# Mutating a nanobody against a polymerase beta domain protein

A glutamate on one of the target's strands offered the starting nanobody both hydrogen-bonding partners and a surface to rest against. The target was a polymerase beta domain protein from the Patescibacteria group. All structures and binding effects described here came from computation, and none was measured.

Target sequence: MVNDRQQILNLITSNKQAFSKFGASKIGLFGSFVRGEQTAESDVDLLVEFKPGLKNYRNLLGTAELAEGLVGRKVEIVTTESISPFIAPYIEKEVEYVQIA

Starting nanobody: QVQLQESGGGLVQAGGSLRLSCAASGRTDGIFMVGWFRKAPGKEREFVAAIFLRSGSTYYADSVKGRFAFSRDNAKNTVYLQMNSLKPEDTAVYYCVAFVLVVPEDGSIEEYDYWGQGTQVTVSS

Structure prediction before any mutation:
Amino acid sequence: MVNDRQQILNLITSNKQAFSKFGASKIGLFGSFVRGEQTAESDVDLLVEFKPGLKNYRNLLGTAELAEGLVGRKVEIVTTESISPFIAPYIEKEVEYVQIA
Amino acid sequence: QVQLQESGGGLVQAGGSLRLSCAASGRTDGIFMVGWFRKAPGKEREFVAAIFLRSGSTYYADSVKGRFAFSRDNAKNTVYLQMNSLKPEDTAVYYCVAFVLVVPEDGSIEEYDYWGQGTQVTVSS
């Protein structure tokens, strides 16, 4: 089970090929972990961008399950398209991305 | 498919407090984020605050940060926005918005937002 931002980023970076097989092009960490506000009970917030044509439920579910297995915590996963343009700038101020493909 | 009921608006003097409520009903299982937006006369609608429901992560517009705070009652499917140290500039109609992810039969992913009717907040000097 991860305890901080850097552990999560390292695990994603070390597993890029597995995430790429689900069609992810980049994965962003945001929320409590990126802000250092996490607790023992905190879920991990991830933002995923899929390659063109690869955004679907199978790939979203596969990405979420892979991430949960790696980090040992529940993961809230959202796509880049699901974030309102009015809210996106506030997330972008803090998000830390790992390029997958 | 999602209905939102806002409450808690009203008239308050500057420096006062109000608590807005947003209760969701209908097909609520796909809601991943709830936000508050506001519209004042002569201004464009602006983002106020958002909360991601599973993680509890919150975001606030710069103009309200430190004065407004989310809370929720897990048993009631309701989020609250506590508004403290209110200023005349906070006068607006406040809208609750639910952001929903839907998976149709074809396995695609669709994103929708549902808006409440709005509640008036008036802050007098």

Residues are numbered sequentially along each chain, not by an antibody scheme. That glutamate, target Glu76, met the binder's CDR2 loop. CDR3 reached the target's Lys55 to Leu60 stretch, while framework phenylalanines covered target Phe86, Ile87 and Tyr90. Each step mutated the reference, meaning the best design so far, and was judged against it.

## Step 1: F52H/S55R

In CDR2, binder Phe52 lay against target Phe30, Glu76, Ile83 and Ile91, and binder Ser55 hydrogen-bonded to target Asp45 and Glu76. The predicted effect was strongly negative, and the starting design remained the reference.

The variant could not be placed reliably on the target. Histidine may have been too polar for the largely hydrophobic patch, or arginine too long for the serine's niche despite the nearby acids.

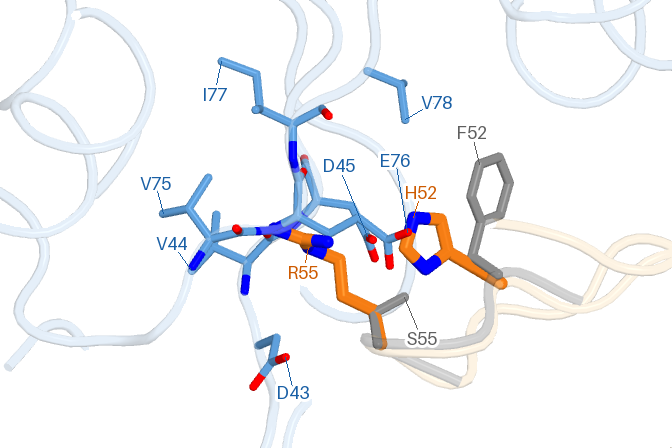
F52H/S55R is overlaid on the earlier pose near target Asp45 and Glu76, with old side chains gray, new ones orange and target residues blue. Dashes in these pictures mark polar contacts in a single prediction; a bond that most other predictions lack is treated as absent in the text.

## Step 2: D29S/E111H

Binder Asp29, in CDR1, had no steady partner. Glu111, in CDR3, formed a salt bridge with target Lys55, hydrogen-bonded to Thr79 and touched Ser82. The pair had a positive predicted effect and became the reference.

Ser29 also lacked a steady contact, and His111 kept only the packing on target Ser82. The contacts did not explain the gain, though they suggested that the salt bridge was dispensable.

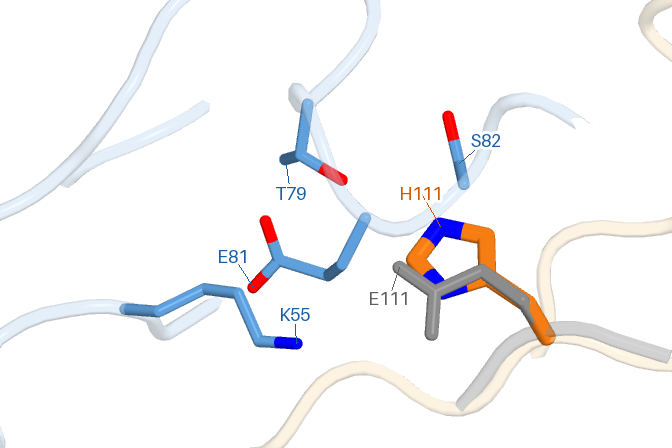
E111H is shown with target Lys55, Thr79, Glu81 and Ser82.

## Step 3: I109L

Ile109, in the binder's CDR3, rested on target Asn56, Tyr57 and Leu60. Exchanging it for its isomer was predicted to be neutral, and the mutation was not kept.

Leucine touched the same residues and added target Lys55. Either hydrophobic shape apparently suited this surface.

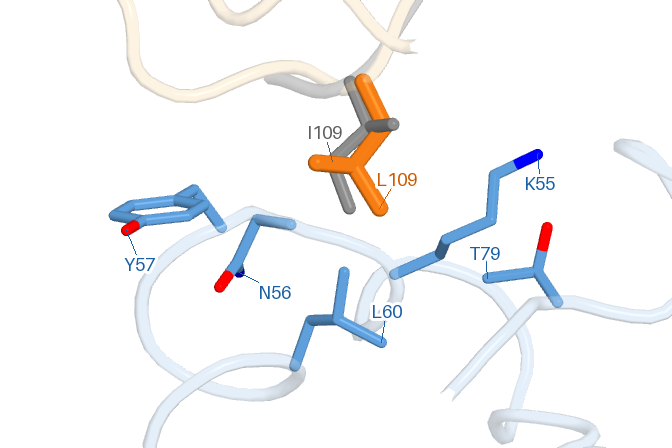
I109L appears beside target Lys55, Asn56, Tyr57 and Leu60.

## Step 4: R54K/I109L

The same replacement of Ile109 came with a CDR2 mutation. Binder Arg54 formed a salt bridge with target Glu68, hydrogen-bonded to the Val75 backbone, and met Glu76 through packing and its own backbone. The predicted effect was negligible, so the reference stood.

Lys54 preserved these interactions and also packed against target Val75, while Leu109 again reached target Lys55. One long, positive side chain seemed able to stand in for another.

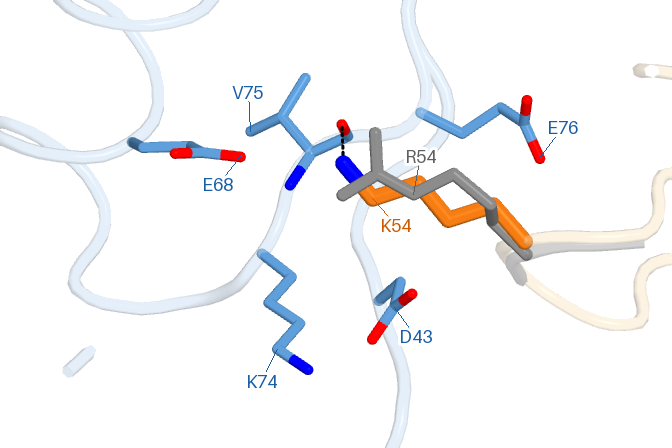
R54K is drawn with target Glu68, Val75 and Glu76.

## Step 5: G107I

Gly107, in the binder's CDR3, shared a backbone-to-backbone hydrogen bond with target Tyr57. Isoleucine there had a negative predicted effect, and glycine stayed.

The bond disappeared, and Ile107 only grazed target Asn56. Farther away, binder Arg54 lost its links to target Glu68 and Val75. Glycine allows backbone angles that are difficult for a beta-branched residue, so the mutation probably distorted the loop.

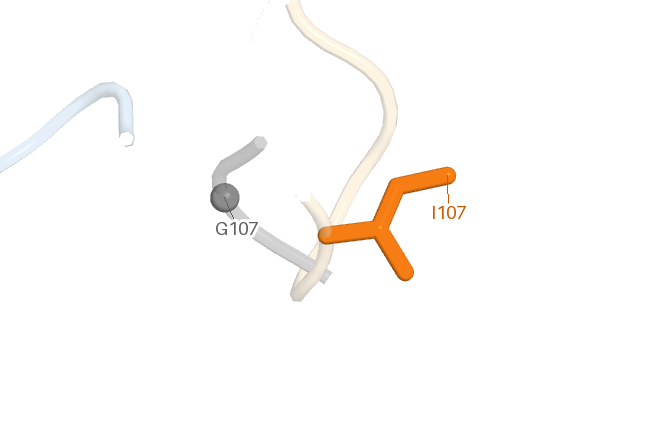
G107I is shown with the old binder overlaid on the new pose and no target residue near enough to draw.

## Step 6: S57T/I109L

Binder Ser57, in CDR2, hydrogen-bonded to target Asp45, and binder Ile109 still lay on target Asn56, Tyr57 and Leu60. The predicted effect was positive, and both mutations were carried forward.

Thr57 kept the hydrogen bond and added packing against target Gly31, while Leu109 added target Lys55. Binder Tyr59 lost its bond to the target's Gly31 backbone. Because I109L alone had been neutral, threonine's extra methyl group was a plausible contributor, although the gain may have needed both mutations.

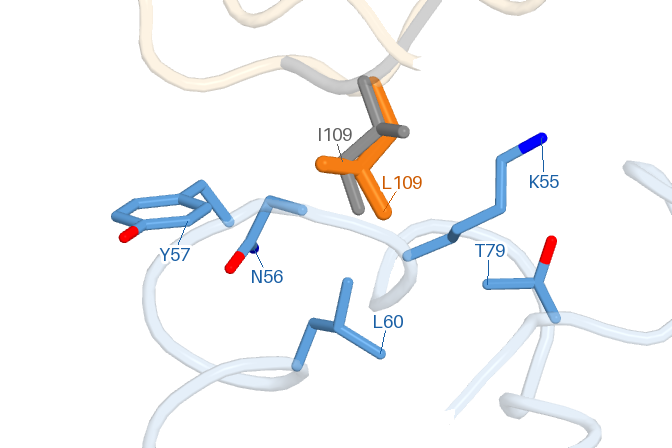
I109L is pictured among target Lys55, Asn56, Tyr57, Leu60 and Thr79.

## Step 7: F52N/R54E

Binder Phe52 now sat among target Phe30, Val78, Ile83 and Ile91. Binder Arg54 bonded through its backbone to target Glu76 and lay near the like charge of target Lys74. The pair produced a large negative predicted effect and was dropped.

No dependable binding pose emerged. Asparagine probably filled the hydrophobic patch poorly, and glutamate may have been repelled by target Asp43, Glu68 and Glu76. The two possibilities could not be separated.

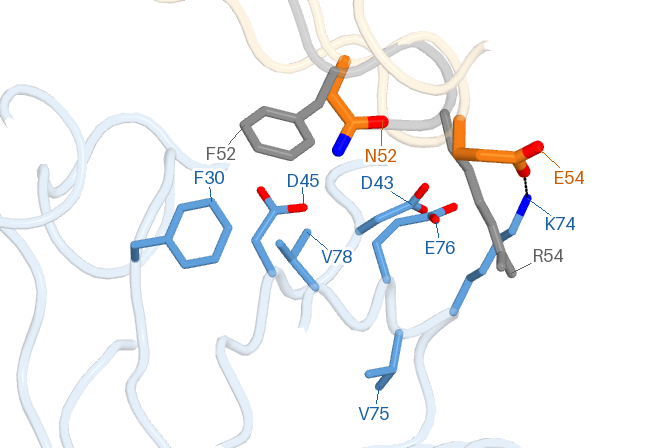
F52N/R54E appears with target Phe30, Asp43, Lys74, Glu76 and Val78.

## Step 8: T57V/F99Y

Binder Thr57 contacted target Gly31 and Asp45, while Phe99, in CDR3, leaned on target Ser84 and Ile87. The prediction was essentially unchanged, and neither mutation was retained.

Val57 kept the packing but had no hydroxyl to offer target Asp45. Tyr99 matched the phenylalanine's contacts, and binder Ala50 gained one with target Ile87. Shape may have mattered more than hydrogen bonding at binder position 57.

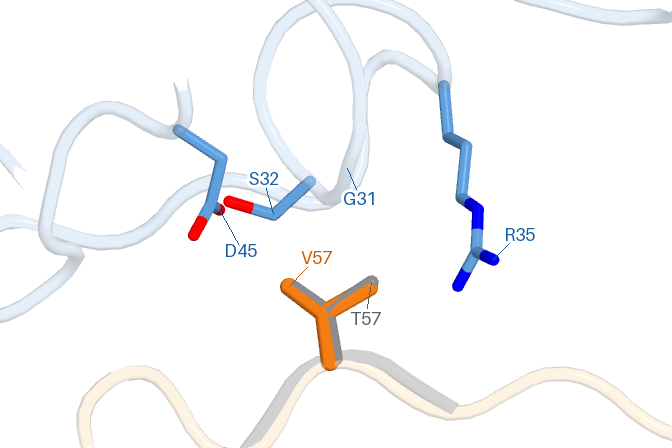
T57V is shown near target Gly31, Ser32, Arg35 and Asp45.

## Step 9: S55Y/T57H

Binder Ser55 and Thr57 both hydrogen-bonded to target Asp45. The serine's backbone also bonded to target Glu76, and the threonine touched target Gly31. With rings at both positions, the predicted effect was sharply negative, and the reference held.

The variant's placement was too uncertain for contacts to be read. Crowding was a likely cause, since this turn lay close against the target. As in step 1, a bulky residue had replaced Ser55, but never on its own.

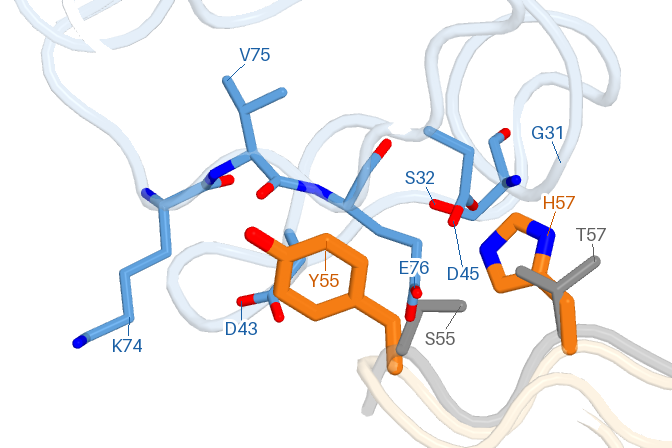
S55Y/T57H is overlaid on the earlier pose beside target Gly31, Asp45 and Glu76.

## Step 10: Y59I/L109S

Tyr59, in the binder's CDR2, packed against target Phe30, Tyr90, Ile91 and Glu94, and hydrogen-bonded to that glutamate. Binder Leu109 covered target Lys55, Asn56, Tyr57 and Leu60. A strongly negative predicted effect ruled the pair out.

Ile59 reached only target Tyr90 and Ile91, and Ser109 only target Lys55. Binder Gly107 also lost its bond to target Tyr57. New contacts elsewhere in CDR3 apparently could not offset thinner packing at two separate patches.

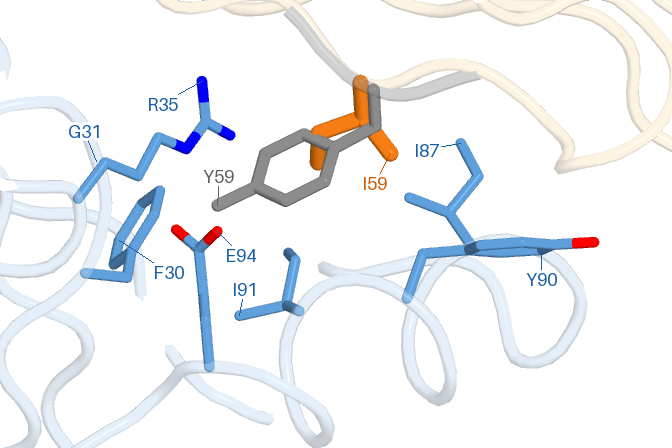
Y59I is drawn with target Phe30, Tyr90, Ile91 and Glu94.

## Step 11: Y59V/L109Q

The same binder residues changed again, Tyr59 on the target's Tyr90 helix and Leu109 beside target Leu60. The predicted effect was negative by a wide margin, and both mutations were discarded.

Val59 touched only target Tyr90. Gln109 contacted target Lys55 and hydrogen-bonded to Thr79, and binder Gly107 again lost its backbone bond. A polar residue at 109 may have let CDR3 shift, though reduced packing at 59 could also have contributed.

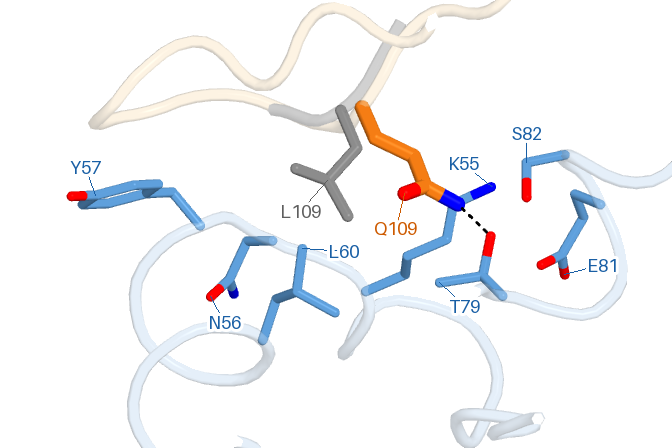
L109Q appears with target Lys55, Tyr57, Leu60 and Thr79.

## Step 12: L101Y

Leu101, in the binder's CDR3, made only glancing contact with target Leu60. Tyrosine gave a positive predicted effect and joined the reference.

Tyr101 packed against target Val78 and Ser82 and hydrogen-bonded to both Ser82 and the Thr79 backbone. Binder His111 gained a bond to the target's Glu81 backbone, although binder Leu109 lost some packing. The benefit of this single mutation probably came from a ring long enough to reach the strand, tipped with a hydroxyl that found partners there.

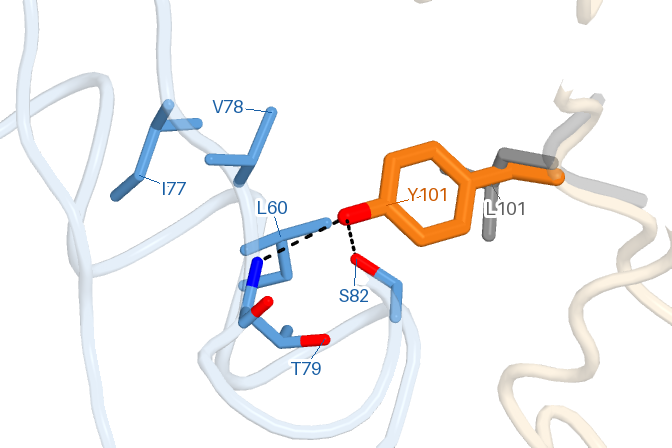
L101Y is shown with target Leu60, Val78, Thr79 and Ser82.

## Step 13: R54I/Y59L

In this reference, binder Arg54 engaged target Glu68, Val75 and Glu76, and binder Tyr59 touched target Phe30, Arg35, Tyr90, Ile91 and Glu94. The predicted effect was roughly neutral, leaving the reference in place.

Ile54 lost the salt bridge but kept its packing and backbone bond with target Glu76. Leu59 touched only target Ile91. The contacts did not explain why so much could be lost so cheaply. The result hinted that steps 10 and 11 had suffered from the polar residue at 109, or from beta-branching at 59, more than from losing tyrosine itself.

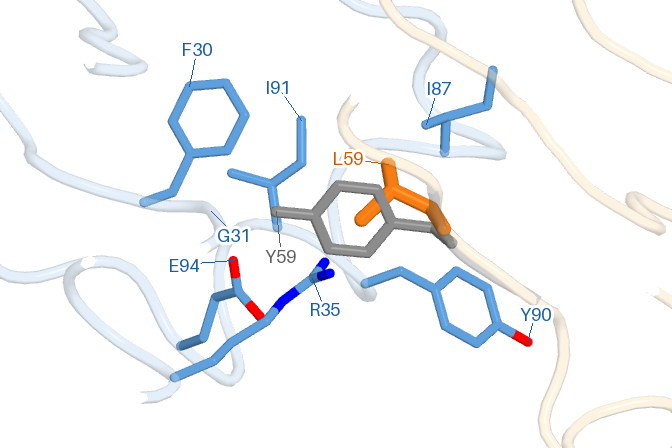
Y59L is pictured beside target Phe30, Arg35, Tyr90, Ile91 and Glu94.

## Step 14: Y101G/L109I

Binder Tyr101 contacted target Val78, Thr79 and Ser82. Binder Leu109 rested on target Asn56 and Leu60, with a backbone bond to Lys55. This pair was negative in its predicted effect and was set aside.

Gly101 had no lasting contact, and binder His111 lost its bond to target Glu81. Ile109 lay on target Asn56, Tyr57 and Leu60. Since the two isomers had been interchangeable in step 3, removal of the tyrosine was the likelier cause.

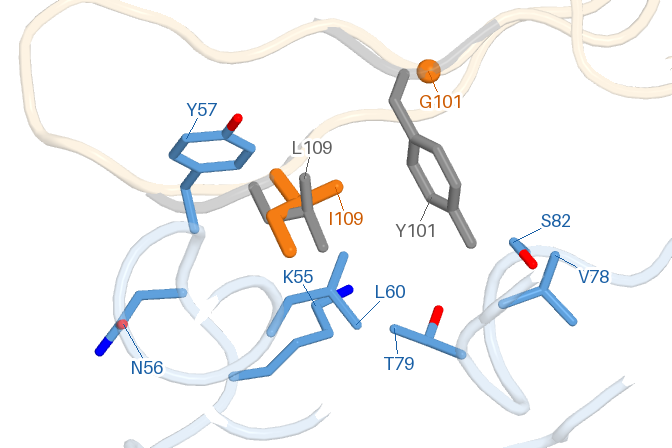
Y101G/L109I is drawn with target Asn56, Tyr57, Leu60, Val78 and Ser82.

## Step 15: F32N/V103I

Phe32, in the binder's CDR1, lay against target Val78 and Ser82, and Val103, in CDR3, against target Tyr57. The predicted effect proved heavily negative, and the reference was kept.

Asn32 merely brushed target Glu76 and Val78, while binder Arg54 and Ser55 stopped packing against that glutamate. Ile103 preserved the valine's contact. The missing ring was therefore the more plausible cause, though neither mutation was tested alone.

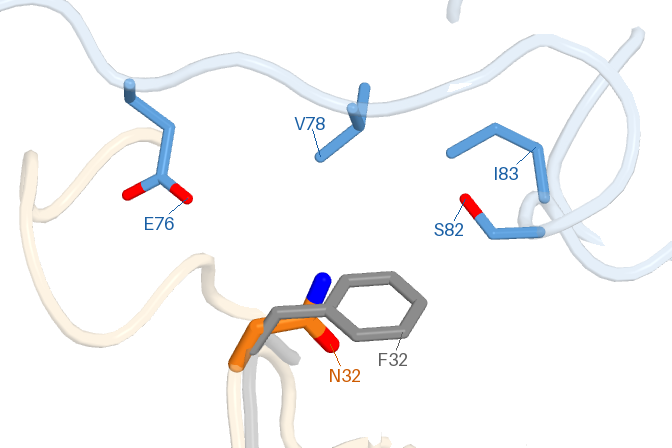
F32N appears near target Glu76, Val78, Ser82 and Ile83.

## Step 16: T57I

Binder Thr57 touched target Gly31 and hydrogen-bonded to Asp45. Isoleucine made no appreciable predicted difference, so threonine remained.

Ile57 gave up the hydrogen bond and packed against target Gly31 and Ser32, while binder Ser55 gained a bond to target Glu76. As in step 8, a beta-branched side chain seemed sufficient without a hydroxyl.

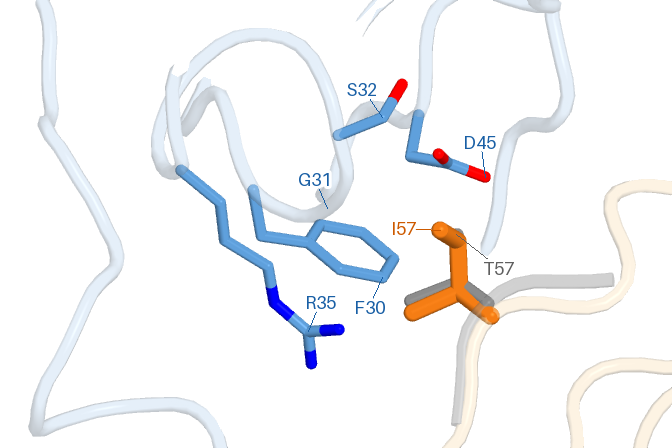
T57I is shown with target Gly31, Ser32 and Asp45.

## The final design

The best design came from step 12 and carried D29S/S57T/L101Y/I109L/E111H. Its predicted effect relative to the start was strongly positive, and its interface was modelled with confidence.

Final nanobody: QVQLQESGGGLVQAGGSLRLSCAASGRTSGIFMVGWFRKAPGKEREFVAAIFLRSGTTYYADSVKGRFAFSRDNAKNTVYLQMNSLKPEDTAVYYCVAFVYVVPEDGSLEHYDYWGQGTQVTVSS

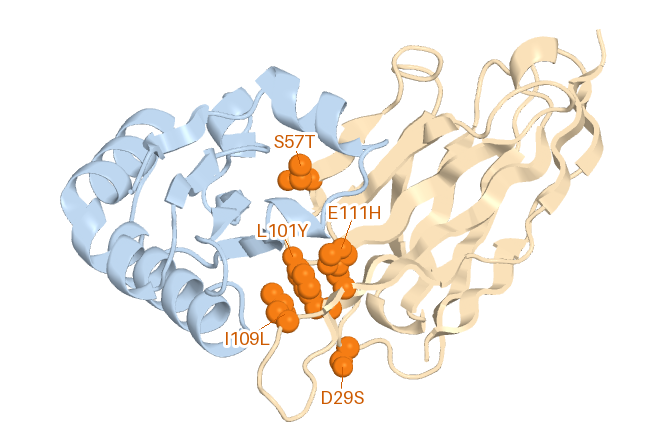
The whole final complex has the target in pale blue, the binder in pale orange and the side chains that differ from the start as orange spheres.

## What this target wants from a binder

The predictions favored aromatic binder residues around target Val78: Phe32, Phe52 and Tyr101. The evidence was cleanest for Tyr101, which combined packing with hydrogen bonds, since the phenylalanines were replaced only in double mutants. Framework Phe37 and Phe47 covered the area around target Ile87 but were never varied.

In CDR2, the predictions favored a small serine at 55, facing target Asp45 and Glu76, and a beta-branched residue at 57. Position 54 tolerated lysine or isoleucine, both of which kept the backbone bond to target Glu76, and leucine could replace Tyr59 in one pairing. In CDR3, they favored glycine at 107 and leucine or isoleucine at 109, with no need for a salt bridge from 111.

The changes to avoid, mostly inferred from paired mutations, were polar replacements at binder positions 32, 52 and 109, bulk at 55 or 107, and loss of the ring at 101. Glutamate at 54, histidine at 57 and beta-branched residues at 59 also remained suspect, having appeared only in pairs with strongly negative predicted effects.